# Mutating a nanobody against a multi-ubiquitin domain-containing protein

The target is a multi-ubiquitin domain-containing protein from unclassified Actinomycetota.

Target sequence: MNARDERHEFEISIDGEEYTLTQKEMPATEILSLAGKSYDAFYLVEMRADHTRAEYKDGSAVVKLHNGLKFITVHVGPTPVS

Starting nanobody, numbered sequentially along the chain: EVQLVESGGGLVQPGGSLRLSCAASGRNFMGRPYGWFRQAPGQEREFVALIYPGGSSTDYSDSAKGRFTISRDNAKNTVYLQMNSLKPEDTGVYFCAARSLSSREFAYWGQGTQVTVSS

This is the structural model for those sequences.
Amino acid sequence: MNARDERHEFEISIDGEEYTLTQKEMPATEILSLAGKSYDAFYLVEMRADHTRAEYKDGSAVVKLHNGLKFITVHVGPTPVS
Amino acid sequence: EVQLVESGGGLVQPGGSLRLSCAASGRNFMGRPYGWFRQAPGQEREFVALIYPGGSSTDYSDSAKGRFTISRDNAKNTVYLQMNSLKPEDTGVYFCAARSLSSREFAYWGQGTQVTVSS
């Protein structure tokens, strides 16, 4: 055990699968990649217990982690090049 | 259900290297922390190394620091332990273990692979 280890375990879910993480923050794209998906075709949505949602359509958005976070991945379909 | 199968153990001379592999099958490989433990005859099982999902933290026992490296390949559902500068004191059965989804306990264990460091 290292006294400089501020390691806090956060149990989150992504599409119903549980993940044990230690980072206090992660970019949304990294969270999505834990489920094997990319922002080319999906984006991350946080589902809260009070029925509110946070859509992370910008994959570079930094998400603060805590126990019990629930995410889903949402497919956006083909993305045209503008 | 998680099943774990270790491989890569064997007989090696002091100062040698071995790479252990832990093939995992079952649910949610990517979301679980994995660890390596070892047990010498007549001794209690002891922690060697721990790895978290997604390239997050690793942790090592004092005896492993600087000599052993834990890694994981999520595409292959495999956890590795690279062991360098092996000493006779590293002799033992090495177990791969996976955390339960609902607790902080290691609930799933492999059968173990024997590592013997002897001339």
């Amino acid at each position: 055990m290292n006294a400089r280890d501020e390691r806090h375990e956060f149990e989150i879910s992504i599409d119903g699968e549980e993940y044990t993480l230690t980072q206090k923050e992660m970019p949304a794209t990294e969270i999505l990649s834990l489920a094997g998906k990319s922002y080319d075709a999906f984006y991350l949505v946080e589902m809260r217990a009070d029925h509110t949602r946070a859509e992370y359509k910008d994959g570079s958005a930094v998400v603060k982690l805590h126990n019990g976070l629930k995410f889903i991945t949402v497919h956006v379909g083909p993305t045209p090049v503008s | 259900e998680v099943q774990l199968v270790e491989s890569g153990g064997g007989l090696v001379q002091p100062g040698g290297s071995l790479r252990l592999s832990c093939a995992a099958s079952g649910r949610n490989f990517m979301g679980r922390p994995y660890g390596w433990f070892r047990q010498a005859p007549g001794q209690e099982r002891e922690f060697v190394a721990l790895i978290y999902p997604g390239g997050s933290s690793t942790d090592y026992s004092d005896s492993a620091k600087g000599r052993f490296t834990i890694s994981r390949d999520n595409a292959k559902n495999t956890v590795y332990l690279q062991m360098n500068s092996l000493k006779p004191e590293d002799t033992g059965v090495y177990f791969c273990a996976a955390r339960s989804l609902s607790s902080r306990e290691f609930a799933y264990w492999g059968q173990g692979t024997q590592v013997t460091v002897s001339s």

All structures and outcomes described here are computed, not measured.

## Gly31Lys

Gly31 lies in CDR1 of the starting nanobody, which has no reliable placement on the target. Changing it to lysine is predicted to be harmful. The variant cannot be placed reliably either, so no contacts explain the result, and the starting design remains the parent sequence.

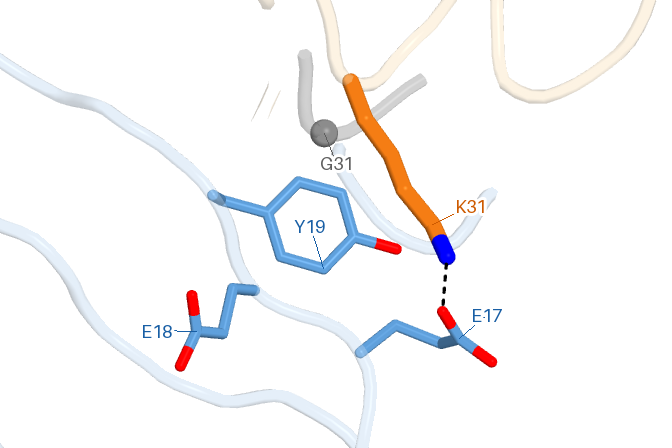
Gly31Lys near target Glu17, Glu18 and Tyr19, with the old residue in gray, the new one in orange and target residues in blue. In every panel, a dashed line is a polar contact in that particular model; a bond that most other predictions lack is treated as absent in the text.

## Met30Ala, Leu101Gln and Ser102Gly

This variant changes Met30 in CDR1 and Leu101 and Ser102 in CDR3, none of which has defined contacts. The combination is predicted to be helpful and becomes the parent sequence.

A credible pose now appears. Ala30 grazes target Tyr19 and Leu34, Gln101 rests against target Glu18, and the Gly102 backbone hydrogen-bonds to target Glu11. Less bulk and more flexibility may let the loops settle, but no single mutation can be credited.

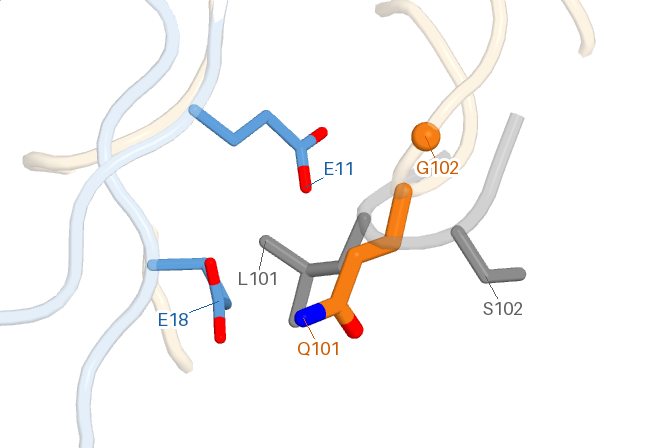
Leu101Gln and Ser102Gly with target Glu11 and Glu18.

## Gly31Arg, Tyr52Lys and Gly54Ala

Gly31 makes a backbone-to-backbone hydrogen bond with target Thr20. In CDR2, Tyr52 lies against target Arg7, Glu9, Thr20 and Thr22 and hydrogen-bonds to that glutamate, while Gly54 brushes target Leu34.

Together the mutations are predicted to be very harmful, and the pose is no longer reliable. Losing the well-packed aromatic ring is a plausible cause, though the other changes may contribute.

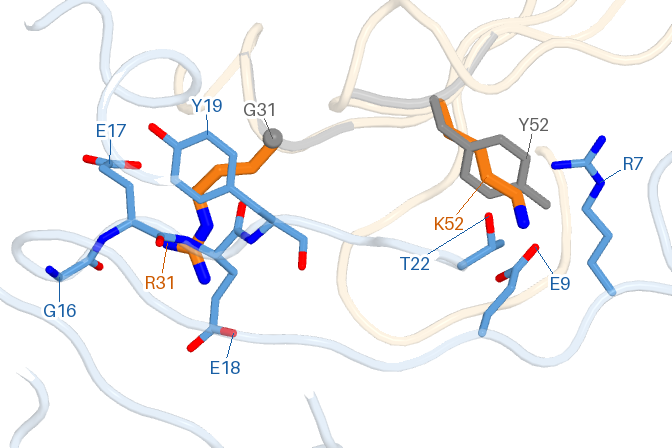
Tyr52Lys and Gly31Arg, overlaid on the parent's pose, with target Arg7, Glu9, Gly16, Glu17, Glu18, Tyr19 and Thr22.

## Pro53Asn, Asp59Glu and Arg104Val

In CDR2, Pro53 sits against target Thr20 and Leu21, and Asp59 forms a salt bridge with target Arg7. Arg104 in CDR3 hydrogen-bonds to the backbone of that arginine and leans on target Glu9.

This set is predicted to be severely harmful, leaving no dependable pose. It removes a rigid ring, lengthens an acid and shortens a hydrogen-bond donor into a nonpolar side chain, any of which could spoil the fit.

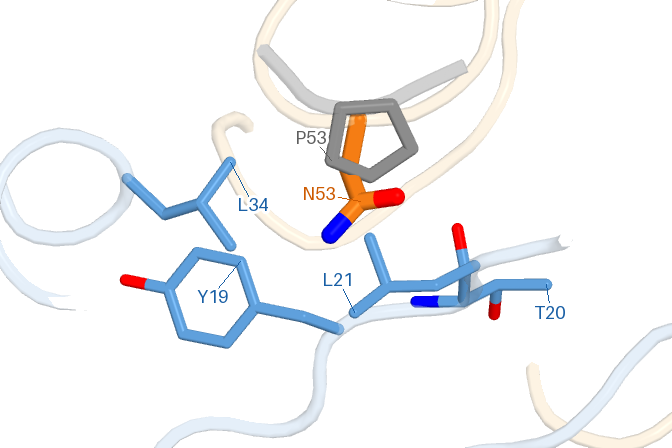
Pro53Asn, overlaid on the parent's pose, with target Tyr19, Thr20, Leu21 and Leu34.

## Gly54Val

Gly54 has only a glancing contact with target Leu34. Valine here is predicted to be helpful and is carried forward.

Val54 also just grazes Leu34, and binder Gly102 loses its hydrogen bond to target Glu11, so the contacts do not explain the gain. A branched residue may restrain CDR2 in a useful shape.

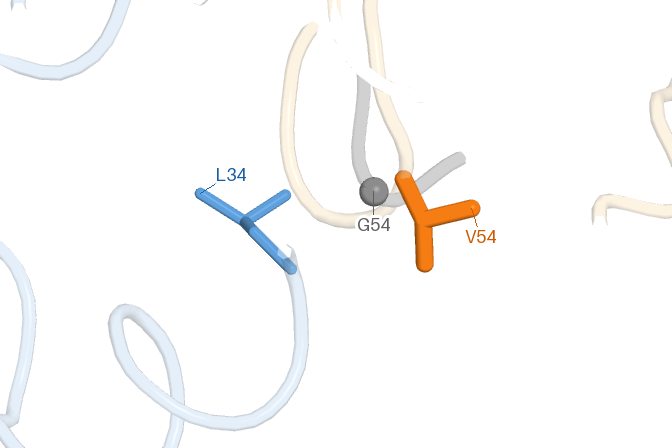
Gly54Val beside target Leu34.

## Ser57Asp

Ser57 in CDR2 hydrogen-bonds to target Thr22. The mutation to aspartate is predicted to be helpful and joins the parent sequence.

Asp57 keeps that bond, adds one to target Gln23 and forms a salt bridge with target Arg7, which no longer packs against binder Tyr52. A short carboxylate probably suits this spot because it can pair with the positive charge while accepting hydrogen bonds nearby.

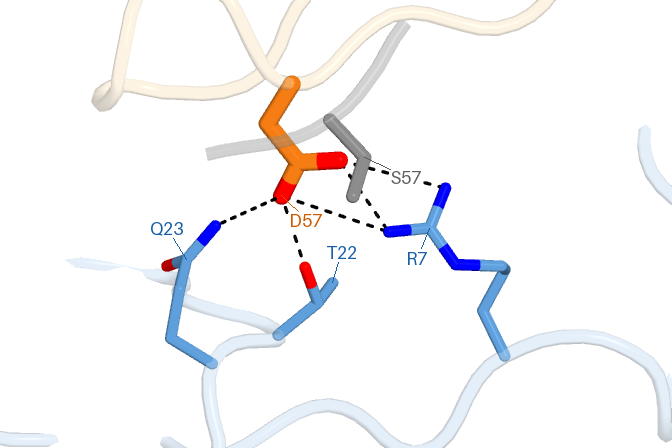
Ser57Asp with target Arg7, Thr22 and Gln23.

## Asp57Ser and Gln101Leu

Both mutations restore starting residues. Asp57 engages target Arg7, Thr22 and Gln23, whereas Gln101 now only skims target Glu11, Glu18 and Thr20. The pair is predicted to be very harmful.

Ser57 hydrogen-bonds to target Thr22 and Gln23, Leu101 lies against target Glu18, and binder Tyr52 returns to target Arg7. The missing salt bridge is the likeliest cost, although the leucine's effect cannot be separated from it.

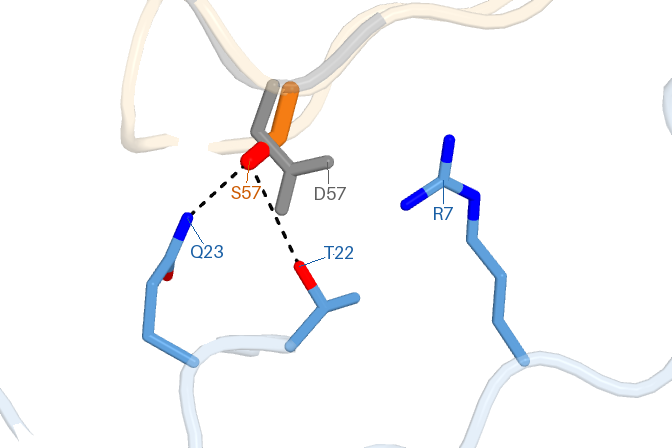
Asp57Ser with target Arg7, Thr22 and Gln23.

## Phe106Tyr

Phe106 in CDR3 scarcely reaches target Met1. Tyrosine is predicted to be harmless, with essentially no change, and the parent sequence keeps phenylalanine. Tyr106 has no persistent target contact, so the added hydroxyl presumably has little to act on.

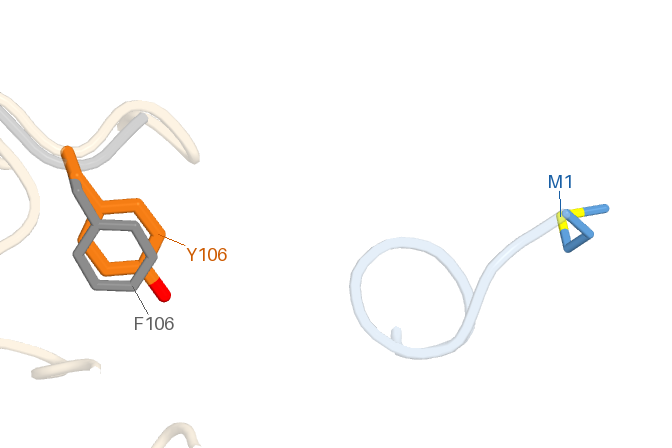
Phe106Tyr near target Met1.

## Asp57Leu

Asp57, salt-bridged to target Arg7 and hydrogen-bonded to target Thr22 and Gln23, becomes a nonpolar residue of similar shape. This is predicted to be strongly harmful.

Leu57 packs against Arg7 and Thr22 but makes none of the polar interactions. Elsewhere, binder Tyr52 regains target Arg7 and binder Gly102 its bond to target Glu11, while binder Pro53 leaves target Leu21. As a single mutation, this is good evidence that packing cannot replace the carboxylate's chemistry.

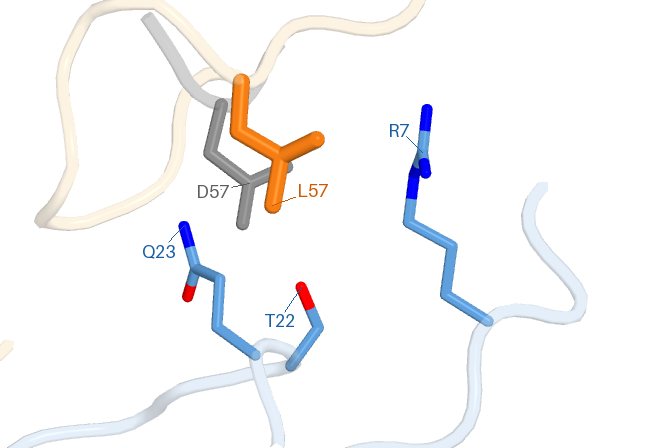
Asp57Leu with target Arg7, Thr22 and Gln23.

## Gly31Ser and Asp59Phe

Gly31 pairs with the backbone of target Thr20, and Asp59 with the charge of target Arg7. Mutating both is predicted to be harmful.

Ser31 keeps the backbone bond, packs against target Glu17 and Tyr19, and hydrogen-bonds to target Glu17 and the Glu18 backbone. Binder Asn28, however, loses its own bond to that backbone. Phe59 trades the salt bridge for packing against target Arg4 and Asp5, and binder Tyr52 also reaches Asp5. The new contacts apparently fail to repay the losses, though either mutation could be responsible.

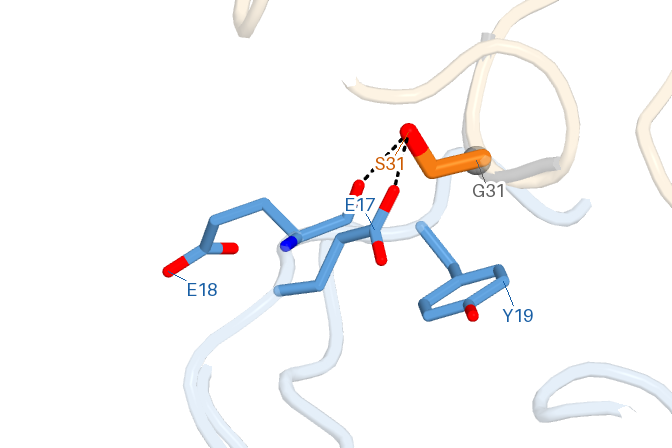
Gly31Ser with target Glu17, Glu18 and Tyr19.

## Arg27Glu and Val54Ile

Arg27 in CDR1 forms a salt bridge with target Glu17, and in the current parent sequence Val54 nestles against target Gln23 and Met26. The variant is predicted to be harmful.

Glu27 makes no lasting contact, and Ile54 only brushes target Leu34. The binder's Gly55 backbone gains a hydrogen bond to target Gln23 as Asp57 loses one, and binder Ser56 bonds to the target Thr22 backbone. Charge reversal beside a glutamate and rearranged CDR2 contacts are both plausible costs.

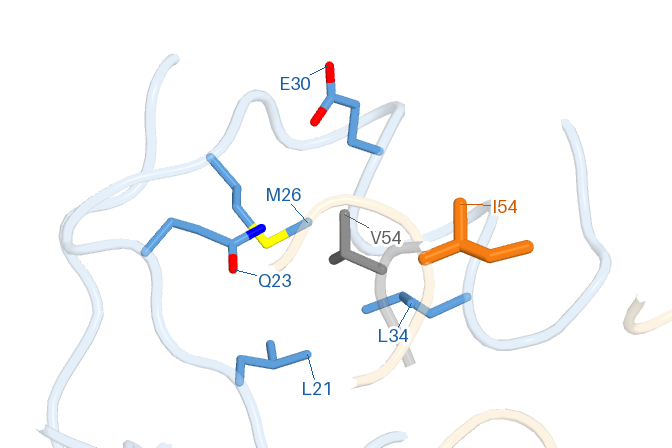
Val54Ile with target Leu21, Gln23, Met26, Glu30 and Leu34.

## Gly102Pro

Gly102 lightly touches target Glu11. Proline is predicted to be harmless but brings no clear gain, so it is not kept. Pro102 rests against Glu11, which suggests this part of CDR3 can accommodate a rigid residue.

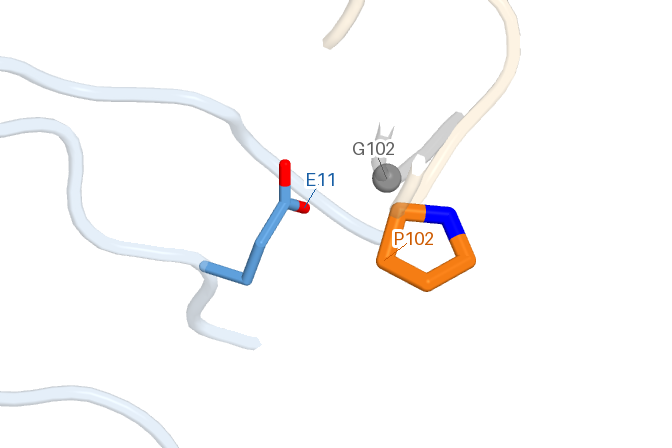
Gly102Pro beside target Glu11.

## Gly55Ala and Ser100Gln

Neither Gly55 in CDR2 nor Ser100 in CDR3 touches the target consistently. Together the mutations are predicted to be helpful, and both enter the parent sequence.

The new residues make no regular contact either, so the interface offers no explanation. An effect on loop conformation is possible, from either mutation or both.

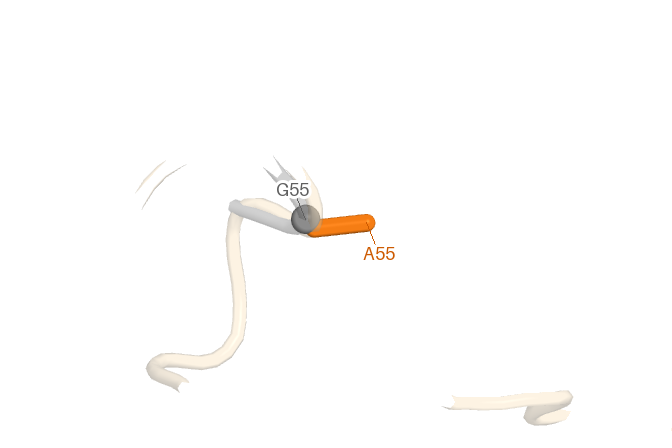
Gly55Ala, with no target residue close enough to draw.

## Val54Asn

Val54 packs against target Gln23 and Met26. Asparagine in its place is predicted to be harmful.

Asn54 contacts Gln23 and hydrogen-bonds to it, but no longer packs with Met26, and binder Pro53 loses target Leu21. The nonpolar fit here seems to be worth more than an added hydrogen bond.

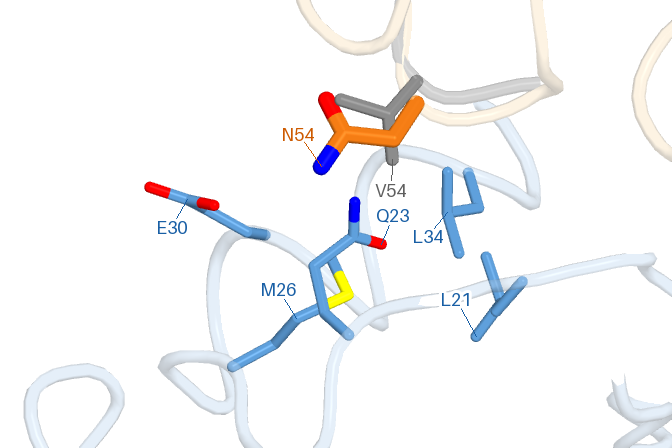
Val54Asn with target Leu21, Gln23, Met26, Glu30 and Leu34.

## Pro33Ser, Val54Ile and Asp57Trp

Pro33 in CDR1 rests on target Thr20, Val54 meets target Gln23 and Met26, and Asp57 links target Arg7, Thr22 and Gln23. This combination is predicted to be highly harmful, and the nanobody can no longer be placed with confidence.

Replacing the carboxylate with a bulky indole is a likely cause, given the leucine result at 57, but the other mutations may share the blame.

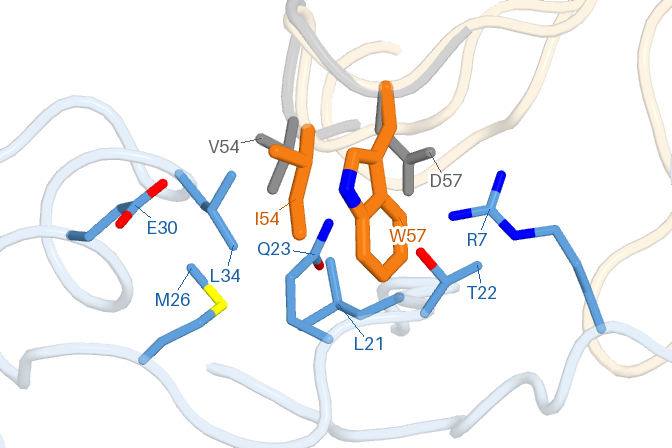
Val54Ile and Asp57Trp, overlaid on the parent's pose, with target Arg7, Leu21, Thr22, Gln23, Met26, Glu30 and Leu34.

## Gly31His

Gly31 meets target Thr20 through a hydrogen bond between their backbones. Histidine here is predicted to be very harmful.

His31 preserves that bond, packs against target Glu17 and Tyr19, and hydrogen-bonds to the tyrosine, while binder framework residue Phe47 gains contact with target Arg4. Yet binder Asn28 loses its bond to the target Glu18 backbone, as it does in the Ser31 variant. A side chain at 31 may disturb how CDR1 lies along the target strand, even while adding contacts.

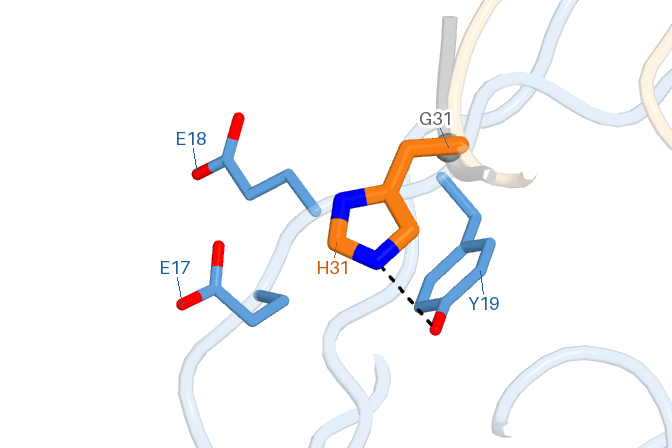
Gly31His with target Glu17, Glu18 and Tyr19.

## The resulting nanobody

The best design is the Gly55Ala and Ser100Gln variant, which also inherits Met30Ala, Gly54Val, Ser57Asp, Leu101Gln and Ser102Gly. It is predicted to be far better than the start and has a confidently modelled interface.

Final sequence: EVQLVESGGGLVQPGGSLRLSCAASGRNFAGRPYGWFRQAPGQEREFVALIYPVASDTDYSDSAKGRFTISRDNAKNTVYLQMNSLKPEDTGVYFCAARQQGSREFAYWGQGTQVTVSS

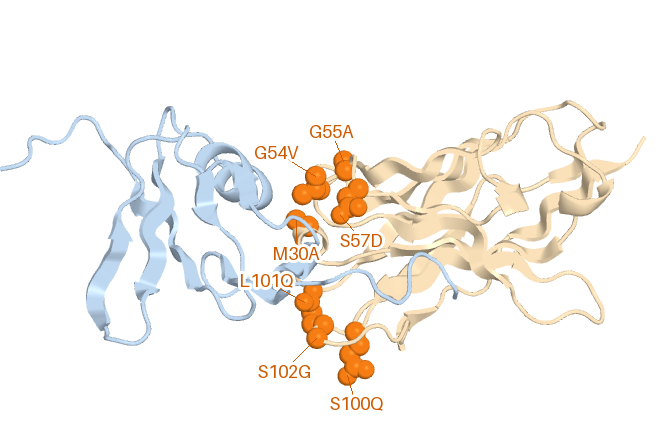
The whole complex, with the target in pale blue, the nanobody in pale orange and side chains that differ from the start as orange spheres.

## What this target wants from a binder

The predictions favor a close fit along the target strand from Glu17 to Leu21. Binder Asn28 and Gly31 hydrogen-bond to its backbone, while the rings of binder Pro33, Tyr52 and Pro53 gather around target Thr20. At binder position 54 they favor compact, nonpolar valine against target Gln23 and Met26.

They also favor complementary charges. Binder Asp57, the best-supported case, pairs with target Arg7 and hydrogen-bonds to target Thr22 and Gln23, and binder Asp59 pairs with target Arg4 and Arg7. Basic residues face the target's acids, with binder Arg27 at target Glu17 and binder Arg99 and Arg104 at target Glu9. Apart from Asp57, these charged residues are not tested individually, so their importance is less certain.

The predictions argue against adding a side chain at binder position 31, removing the acid at 57 or putting asparagine at 54 and, more tentatively, against disturbing the rings or the other salt bridges. Binder positions 102 and 106 tolerate the substitutions tried. Extra contacts alone are a poor guide, since several variants gain them, displace existing interactions and are predicted to fare worse.